# Minibinder substitutions at the interface with a Veillonella outer membrane protein

The target was an outer membrane protein from Veillonella.

Target sequence: MNFKKNLAALAVIGTIGLGAASAANVGVVNMAQVMQAYPGYGAIQMQAQKVEQEYAPKLQKLETEINAIKDEKAKQDAIDKKYAPVAQKYNEEMNKIFAPVDAKIQEKLDQVRAQKNLPFIVANPTVIVSIEPNSTAENVTDDVIALLK

Starting binder sequence: SYYLLYLRFLIRQIKEVIKNTDDEDREIFEFILSEVESALEDLKEDGELSDDTASNVGYAARYLQRYIKKKQ

Predicted complex (target, then binder):
């Protein structure tokens, strides 16, 4: 299970006036590479692995039990009352580990976006379904990594 | 698959936030929704998530958790 690498980049998208039909140079970042380059990644990964080892079996067992429920109302009730509390706790535990890391990485993403005058940076460019003609993409992974060193 | 229900759970939570939040935060969560929905489709097609996709989902889940806690 690749959740040991446990980081996704959030694209910060502000209102920047692109509605004036101008071409944009947009940023793309590989967040897995940024996280691997983060100082102290090994310790963070070990902490995340312990949480994953505790919660993955619980979540899998609940999913198996819930998928076996035939009545749709009973299935939804089990999701709300049994699954959701465990999934929320899993997310809380991961957030305790990653909150300071995510904040530092976000700070450097914001700095690179501003320095390069980019309207936004995305981690997954396939979510961009429409953009002004002649717009370009710039990979900023190495720029972000340089600021984390 | 191993985390199919987890991704569906995240999608439901993100959609609920989108309904209840302001325009700026809504745009951010719409991008997050697109990422998690894409991950769900990848999981259904491939039976697994790439390292990059799993990382993106993890960040989305943490961003959502921080947002929900902040609003409580």
């Amino acid at each position: 299970m690749n959740f040991k690498k446990n980081l996704a980049a959030l694209a910060v998208i502000g209102t920047i006036g692109l509605g004036a039909a101008s071409a944009a140079n947009v940023g793309v970042v590989n967040m897995a590479q940024v996280m691997q380059a983060y100082p102290g990644y090994g310790a963070i990964q070990m902490q995340a692995q312990k949480v994953e080892q505790e919660y993955a079996p619980k979540l899998q067992k609940l999913e198996t039990e819930i998928n076996a429920i035939k009545d749709e109302k009973a299935k939804q009730d089990a999701i709300d009352k049994k699954y959701a509390p465990v999934a929320q706790k899993y997310n809380e535990e991961m957030n305790k580990i990653f909150a300071p890391v995510d904040a530092k990485i976000q700070e450097k993403l914001d700095q690179v976006r501003a320095q390069k005058n980019l309207p936004f940076i995305v981690a997954n460019p396939t979510v961009i379904v429409s953009i002004e003609p002649n717009s370009t993409a710039e990979n900023v992974t190495d720029d972000v990594i340089a600021l984390l060193k | 698959s191993y985390y199919l229900l987890y991704l569906r759970f995240l999608i439901r939570q993100i959609k609920e936030v989108i309904k209840n939040t302001d325009d700026e935060d809504r745009e951010i969560f719409e991008f997050i929704l697109s990422e998690v929905e894409s991950a769900l489709e990848d999981l259904k097609e491939d039976g697994e998530l790439s390292d990059d996709t799993a990382s993106n989902v993890g960040y989305a889940a943490r961003y959502l958790q921080r947002y929900i806690k902040k609003k409580q």

All structures and outcomes were computed, and none was confirmed by experiment.

## The binder's N-terminal loop and helix 1

S1N+Y6Q was predicted to destabilize the complex severely. Binder Tyr6 had rested against target Ala87, Tyr90 and Asn91, hydrogen-bonding to Asn91 and, through its backbone, to Tyr83. The candidate yielded no reliable pose, so its contacts could not be assessed. Because binder Ser1 had only grazed the target, removal of the aromatic ring was the likelier cause.

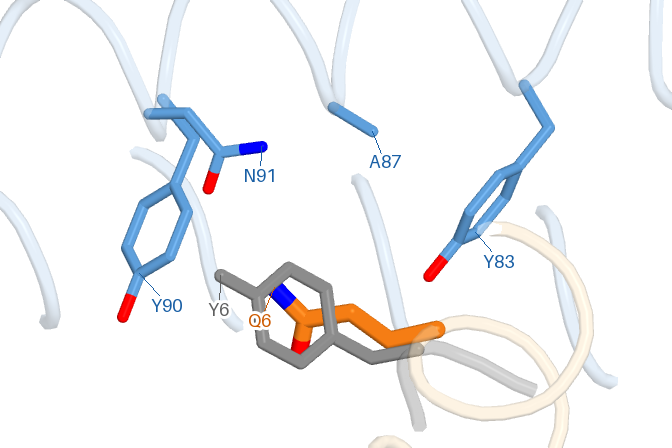
Y6Q beside target Tyr83, Ala87, Tyr90 and Asn91, with the old side chain gray, the new one orange and target residues blue. These views use one predicted model apiece and draw its polar contacts as dashes; the description keeps to bonds found in a majority of the models.

In silico, F9Y+S55K left affinity about the same, and the starting design remained the template. Binder Tyr9 lay against target Tyr83, Ala84 and Ala87, as phenylalanine had. Binder Lys55 reached target Ala32 and Met35, where serine had only brushed Ala32, but this added packing brought no evident benefit.

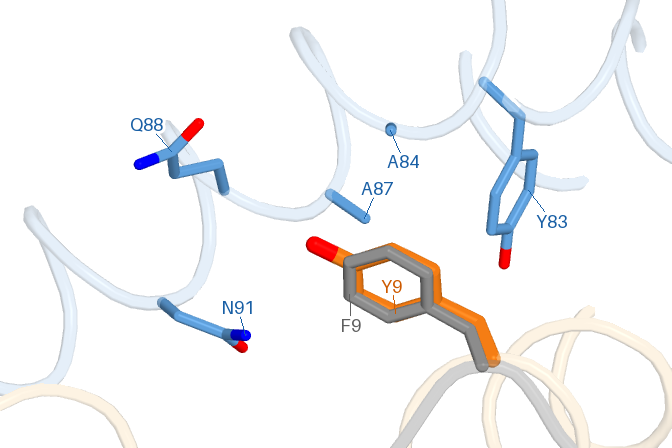
F9Y beside target Tyr83, Ala84 and Ala87.

The predicted outcome of Y3S+F9Y for target engagement was an improvement, and this candidate became the template. Binder Ser3 exchanged tyrosine's packing on target Ala56 and Leu59 for a hydrogen bond to Glu63. Binder Tyr9 kept its partners, and a shift in pose brought binder Arg12 against target Gln76. The earlier result with F9Y pointed toward Y3S as the source of the gain, although neither was tested alone.

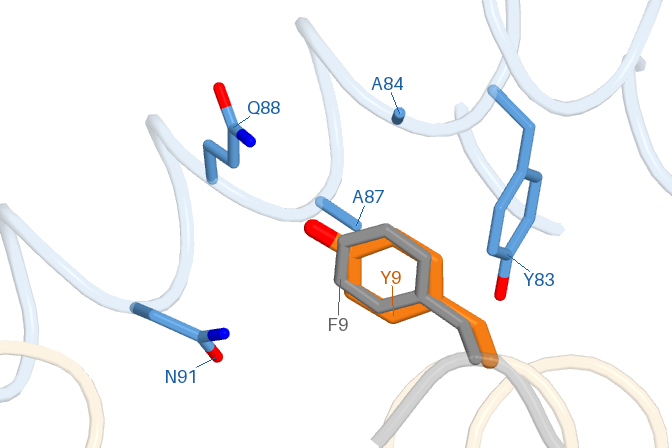
F9Y, here paired with Y3S, near target Tyr83, Ala87 and Asn91.

## Helices 2 and 3 and the adjoining contacts

In the modelled complex, the E24V+D25A variant bound less favorably than the template. Neither position in binder helix 2 touched the target consistently, before or after. The effect was presumably indirect: the pose moved, separating binder Arg12 from target Gln76, binder Asp52 from target Asn30, and binder Ser55 from target Ala32.

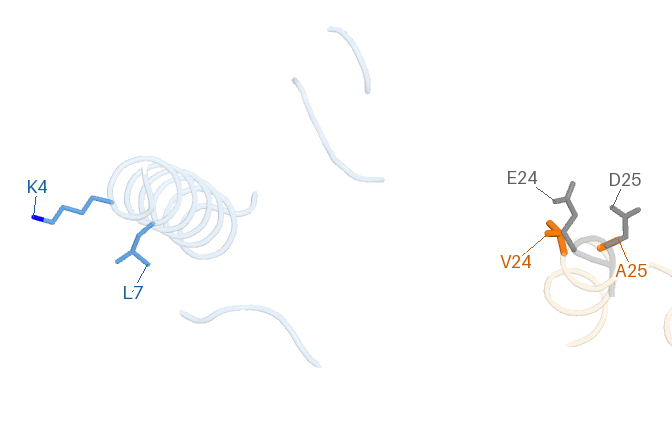
E24V+D25A with target Lys4 and Leu7.

L5M+D51E was predicted to stabilize the complex and was carried forward. Binder Met5 kept leucine's contacts with target Glu63, Ile79 and Tyr83 and added Ile66, as a longer, flexible nonpolar chain might. Binder Glu51 hydrogen-bonded to target Gln36, whereas the shorter aspartate had only skimmed Ala32. Binder Tyr6 also settled against target Ala87. Either substitution could have supplied the gain.

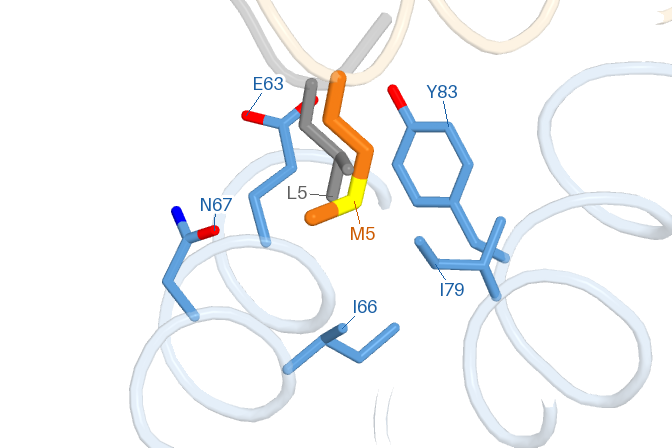
L5M among target Glu63, Ile66, Ile79 and Tyr83.

E24K+R62G was expected to lower affinity sharply, and the template stood. Binder Arg62 had lain along target Asn95 and Phe98 and formed a salt bridge with Asp102, while glycine scarcely reached Asn95. Binder Lys24 found no stable partner. Losing the arginine's charge and packing was the probable cause, perhaps compounded by glycine's tendency to weaken helices.

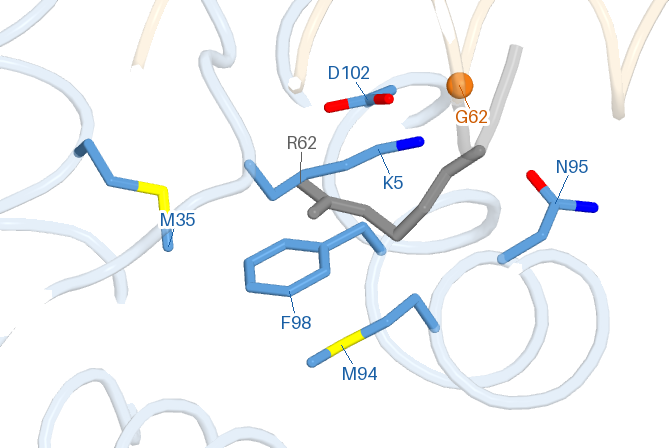
R62G facing target Asn95, Phe98 and Asp102.

For S38D+A61G, the computed effect on engagement was a loss. Binder Ser38 had lightly touched target Asn124 and Thr126, and aspartate leaned on Lys5 instead. Binder position 61 remained marginal to target Asn91. The glycine may have loosened helix 3, since binder Asp52 and Ser55 lost their partners as the pose shifted. Binder Tyr6 also stopped packing on target Asn91.

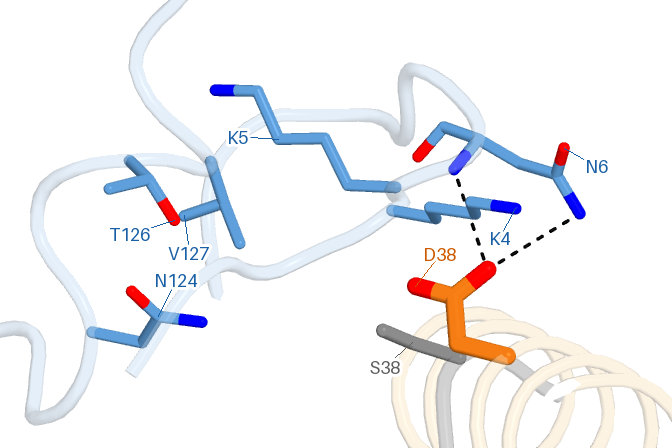
S38D near target Lys5, Asn124 and Thr126.

The I32P+S34E variant was modelled to bind about as favorably as the template and was not retained. Binder position 32 had no persistent contact with either side chain, and binder Glu34 rested on target Val127 as serine had. Proline usually disturbs a helix, but no net penalty appeared.

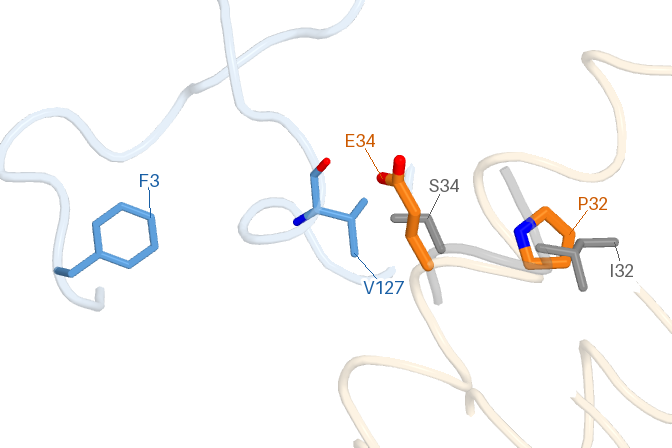
I32P+S34E with target Phe3 and Val127.

R62K+Q65N was predicted to destabilize the complex greatly. Binder Lys62 preserved the salt bridge to target Asp102 but lost the packing on Asn95 and Phe98. The shorter binder Asn65 hydrogen-bonded to target Asn95 and still touched Glu92, but no longer reached Asn91. Positive charge at position 62 thus seemed insufficient without arginine's broad, flat guanidinium group, although Q65N may have shared responsibility.

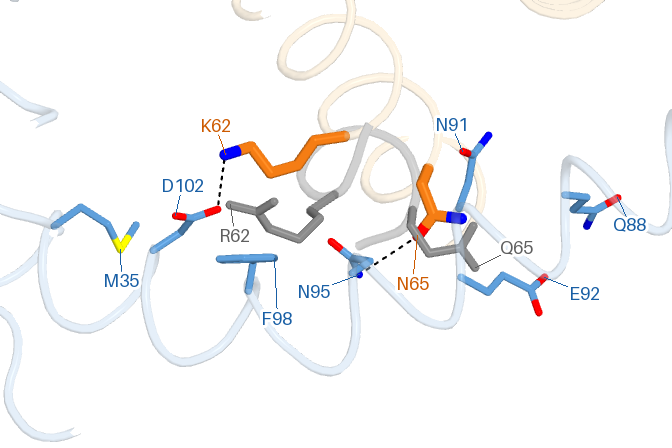
R62K+Q65N opposite target Asn91, Glu92, Asn95, Phe98 and Asp102.

In silico, F31L+D52Y did not appreciably alter affinity, and the template was kept. Binder Leu31 traded phenylalanine's contact with target Val122 for Leu7 and Val127, remaining in nonpolar surroundings. Binder Tyr52 replaced aspartate's hydrogen bond to target Asn30 with packing on that residue and a hydrogen bond to the Ala123 backbone. The new contacts apparently balanced the old.

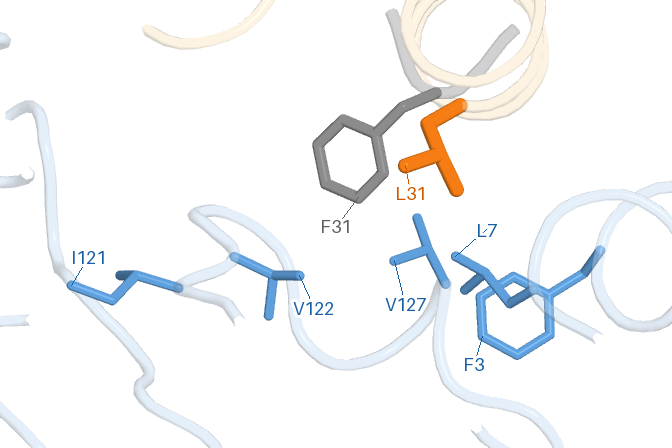
F31L among target Leu7, Val122 and Val127.

## The helix 1 face and its flanks

The predicted consequence of Y9E+R62W was a large loss of engagement. Binder Glu9 gave up the packing on target Tyr83, Ala84 and Ala87 and placed a negative charge near Asp80. Binder Trp62 could form no salt bridge with target Asp102 and, despite its bulk, only grazed Asn95 and Ala99. Either change could have been costly.

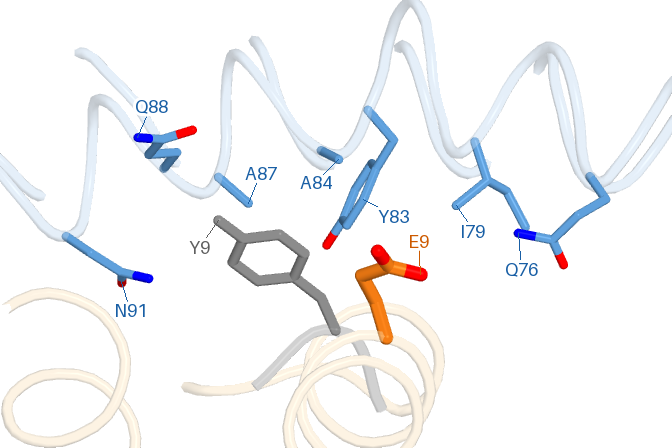
Y9E beside target Tyr83, Ala84 and Ala87.

In simulations, the S3L+E27V variant bound about as well as the template and was set aside. Binder Leu3 lost serine's hydrogen bond to target Glu63, while binder position 27 stayed without a regular partner. In the shifted pose, binder Ser1 and Tyr2 hydrogen-bonded to target Gln60 and Glu52, respectively, which may have compensated.

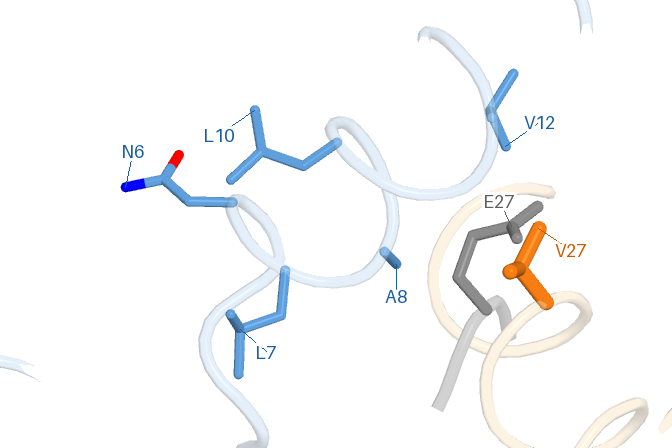
E27V with target Asn6, Leu7 and Leu10.

Y9N+Q65L was predicted to leave the stability of the complex roughly unchanged, so the template remained. Binder Asn9 kept target Tyr83 and Ala84 and exchanged Ala87 for Ile79. Binder Leu65 held target Glu92 and Asn95 but not Asn91. Unless opposing effects cancelled, position 9 did not require an aromatic ring, nor position 65 an amide.

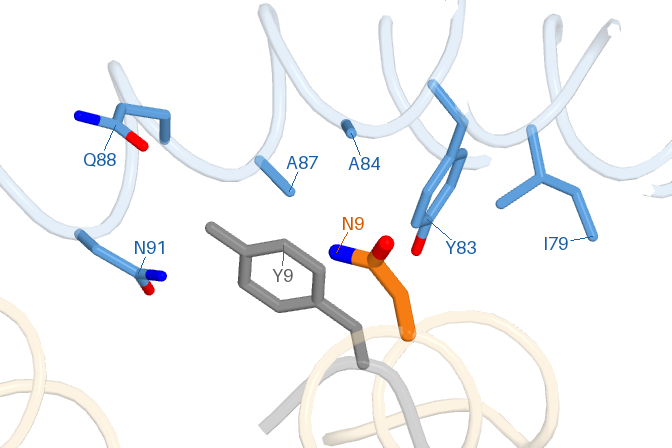
Y9N near target Ile79, Tyr83, Ala84 and Ala87.

Y6M+D52P was expected to reduce affinity. Binder Met6 retained the backbone hydrogen bond to target Tyr83, packed on Ala87 and Tyr90 and added Leu59, but lost all contact with Asn91. Binder Pro52 gave up the hydrogen bond to target Asn30 without a replacement. Nonpolar bulk seemed an incomplete substitute for Tyr6, although proline could also have disturbed helix 3.

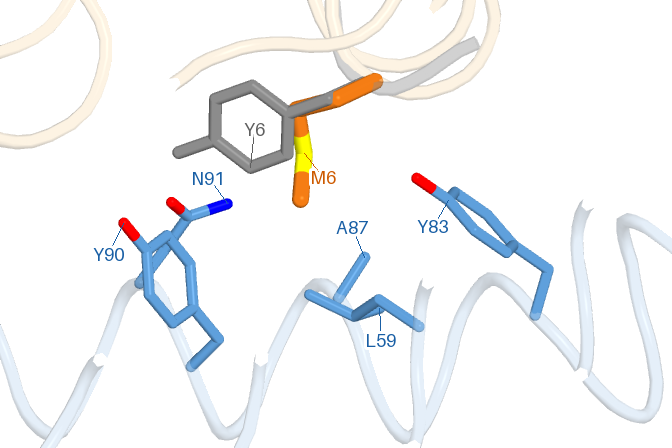
Y6M among target Leu59, Tyr83, Ala87, Tyr90 and Asn91.

For Y9I+I32W, the modelled outcome was a steep decline in engagement. Binder Ile9 touched target Ile79, Tyr83 and Ala84, just as the tolerated asparagine had, and binder Trp32 made no lasting contact. These contacts did not explain the result. The pose did move, breaking the backbone hydrogen bond from binder Tyr6 to target Tyr83 and parting binder Arg12 from target Gln76.

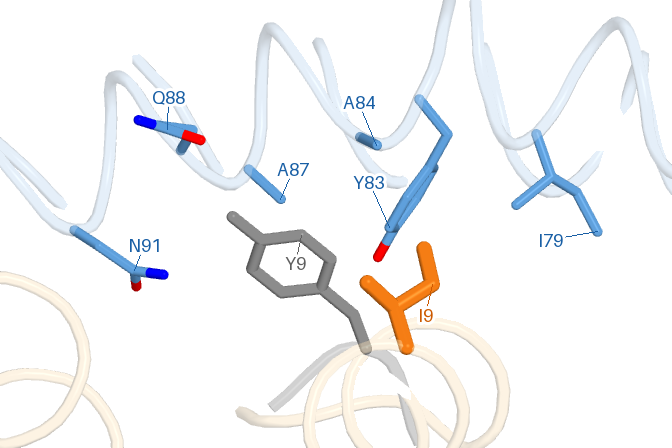
Y9I next to target Ile79, Tyr83 and Ala84.

## Charged contacts and the helix 3 face

The R12M+R62I variant was computed to bind far less favorably than the template. Binder Met12 lost arginine's salt bridge to target Asp80 and kept only slight contact with Gln76. Binder Ile62 packed on target Phe3 and Phe98 but left Asn95 and Asp102. A new salt bridge between binder Asp52 and target Lys5 evidently did not compensate, suggesting that the acidic target sites needed at least one of these arginines.

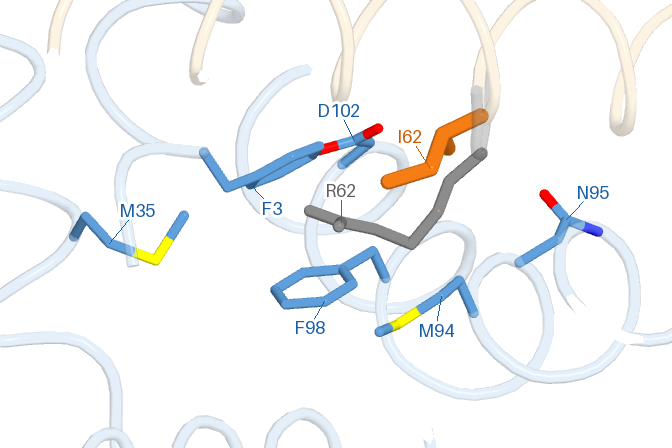
R62I with target Phe3, Asn95, Phe98 and Asp102.

Y2N+E24R was predicted to destabilize the complex. Binder Tyr2 had only brushed target Tyr90, and neither new residue engaged the target steadily, so direct contacts offered little explanation. The binder repositioned, and its Asp52, Ser55 and Tyr59 left target Asn30, Ala32 and Met31, respectively. The same losses had accompanied the neutral Y9N+Q65L, however, and were not a sufficient cause.

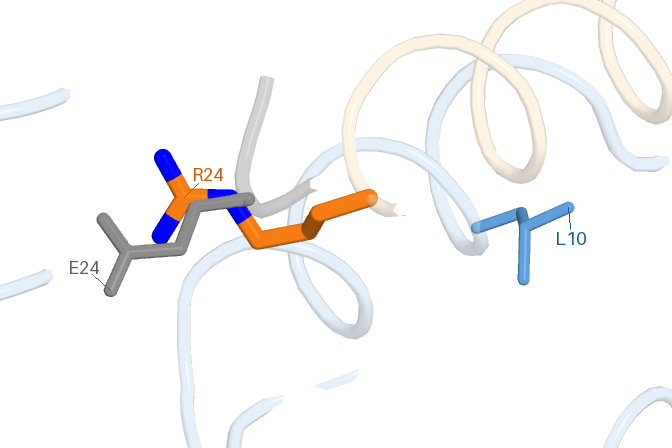
E24R with target Leu10.

In silico, S3D+K69L lowered affinity. Binder Asp3 hydrogen-bonded to target Tyr83, but it set a carboxylate against Glu63, where serine had made a hydrogen bond. Binder position 69 merely moved from the edge of target Glu92 to that of Asn95. Charge repulsion was a plausible cause, since uncharged leucine had been tolerated at position 3.

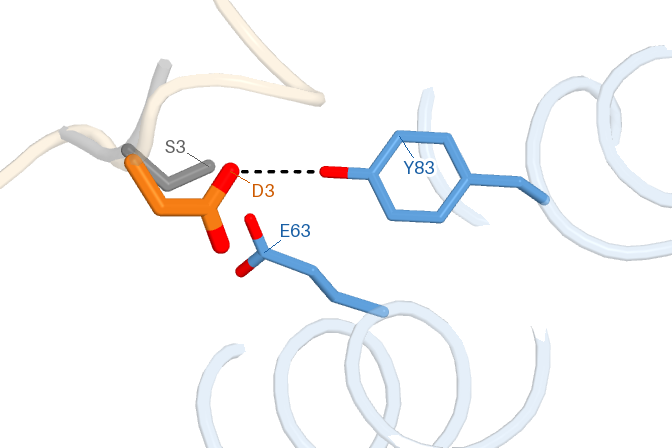
S3D beside target Glu63 and Tyr83.

The predicted outcome of S55V+Q65V was improved engagement, and the candidate became the template. Binder Val55 kept serine's contact with target Ala32 and added Met31, a suitable nonpolar partner. Binder Val65 preserved glutamine's packing on target Asn91, Glu92 and Asn95. Compact hydrophobic groups apparently fitted these sites, although their separate contributions were unresolved.

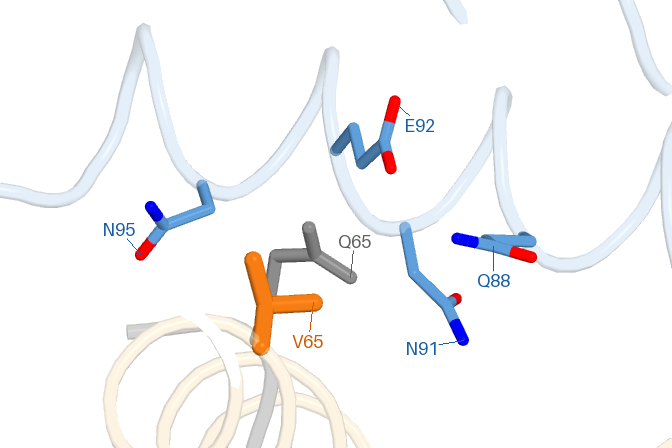
Q65V against target Asn91, Glu92 and Asn95.

## The assembled interface

The best design carried Y3S+L5M+F9Y+D51E+S55V+Q65V. It had a confidently modelled interface and was predicted to bind far better than the starting design.

Final binder sequence: SYSLMYLRYLIRQIKEVIKNTDDEDREIFEFILSEVESALEDLKEDGELSEDTAVNVGYAARYLVRYIKKKQ

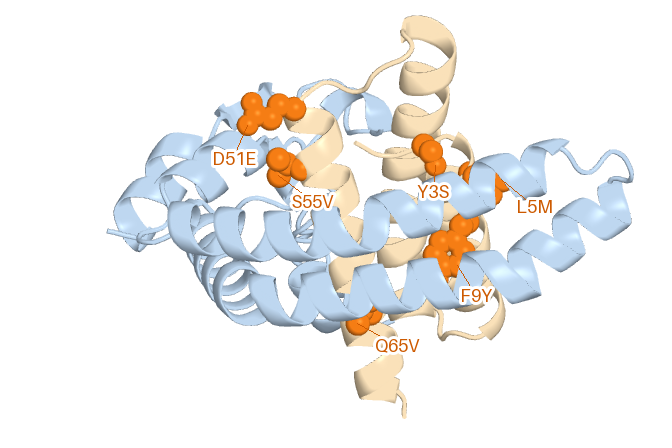
The whole final complex, with the target pale blue, the binder pale orange and the side chains that differ from the start shown as orange spheres.

The predictions favored a binder that engaged this target mainly through helices 1 and 3, although paired substitutions left every single-position preference an inference. The clearest preference was for arginine at binder position 62, packing on target Met94, Asn95 and Phe98 while pairing with Asp102. Every candidate that replaced it fared far worse, even with lysine. Binder Arg66 also paired with target Asp102, and binder Arg12 with target Asp80. Tyrosine was favored at binder position 6, where it combined packing on target Ala87 and Tyr90 with a hydrogen bond to Asn91.

Around these anchors, the predictions favored nonpolar packing: binder Met5 near target Ile66, Ile79 and Tyr83, binder Val55 on target Met31 and Ala32, and binder Val65 along target Asn91, Glu92 and Asn95. Binder Tyr59 spanned target Met31 and Asp102, and binder Tyr9 covered target Tyr83, Ala84 and Ala87, though asparagine was tolerated there. At the margins, hydrogen-bonding side chains were suitable, with binder Ser3, Glu51 and Asp52 meeting target Glu63, Gln36 and Asn30, respectively.

The predictions disfavored acidic residues at binder positions 3 and 9, near target Glu63 and Asp80, as well as candidates that introduced glycine or proline into helix 3. They also favored keeping binder Glu24: it made no steady contact, yet every candidate that replaced it was predicted to bind less well.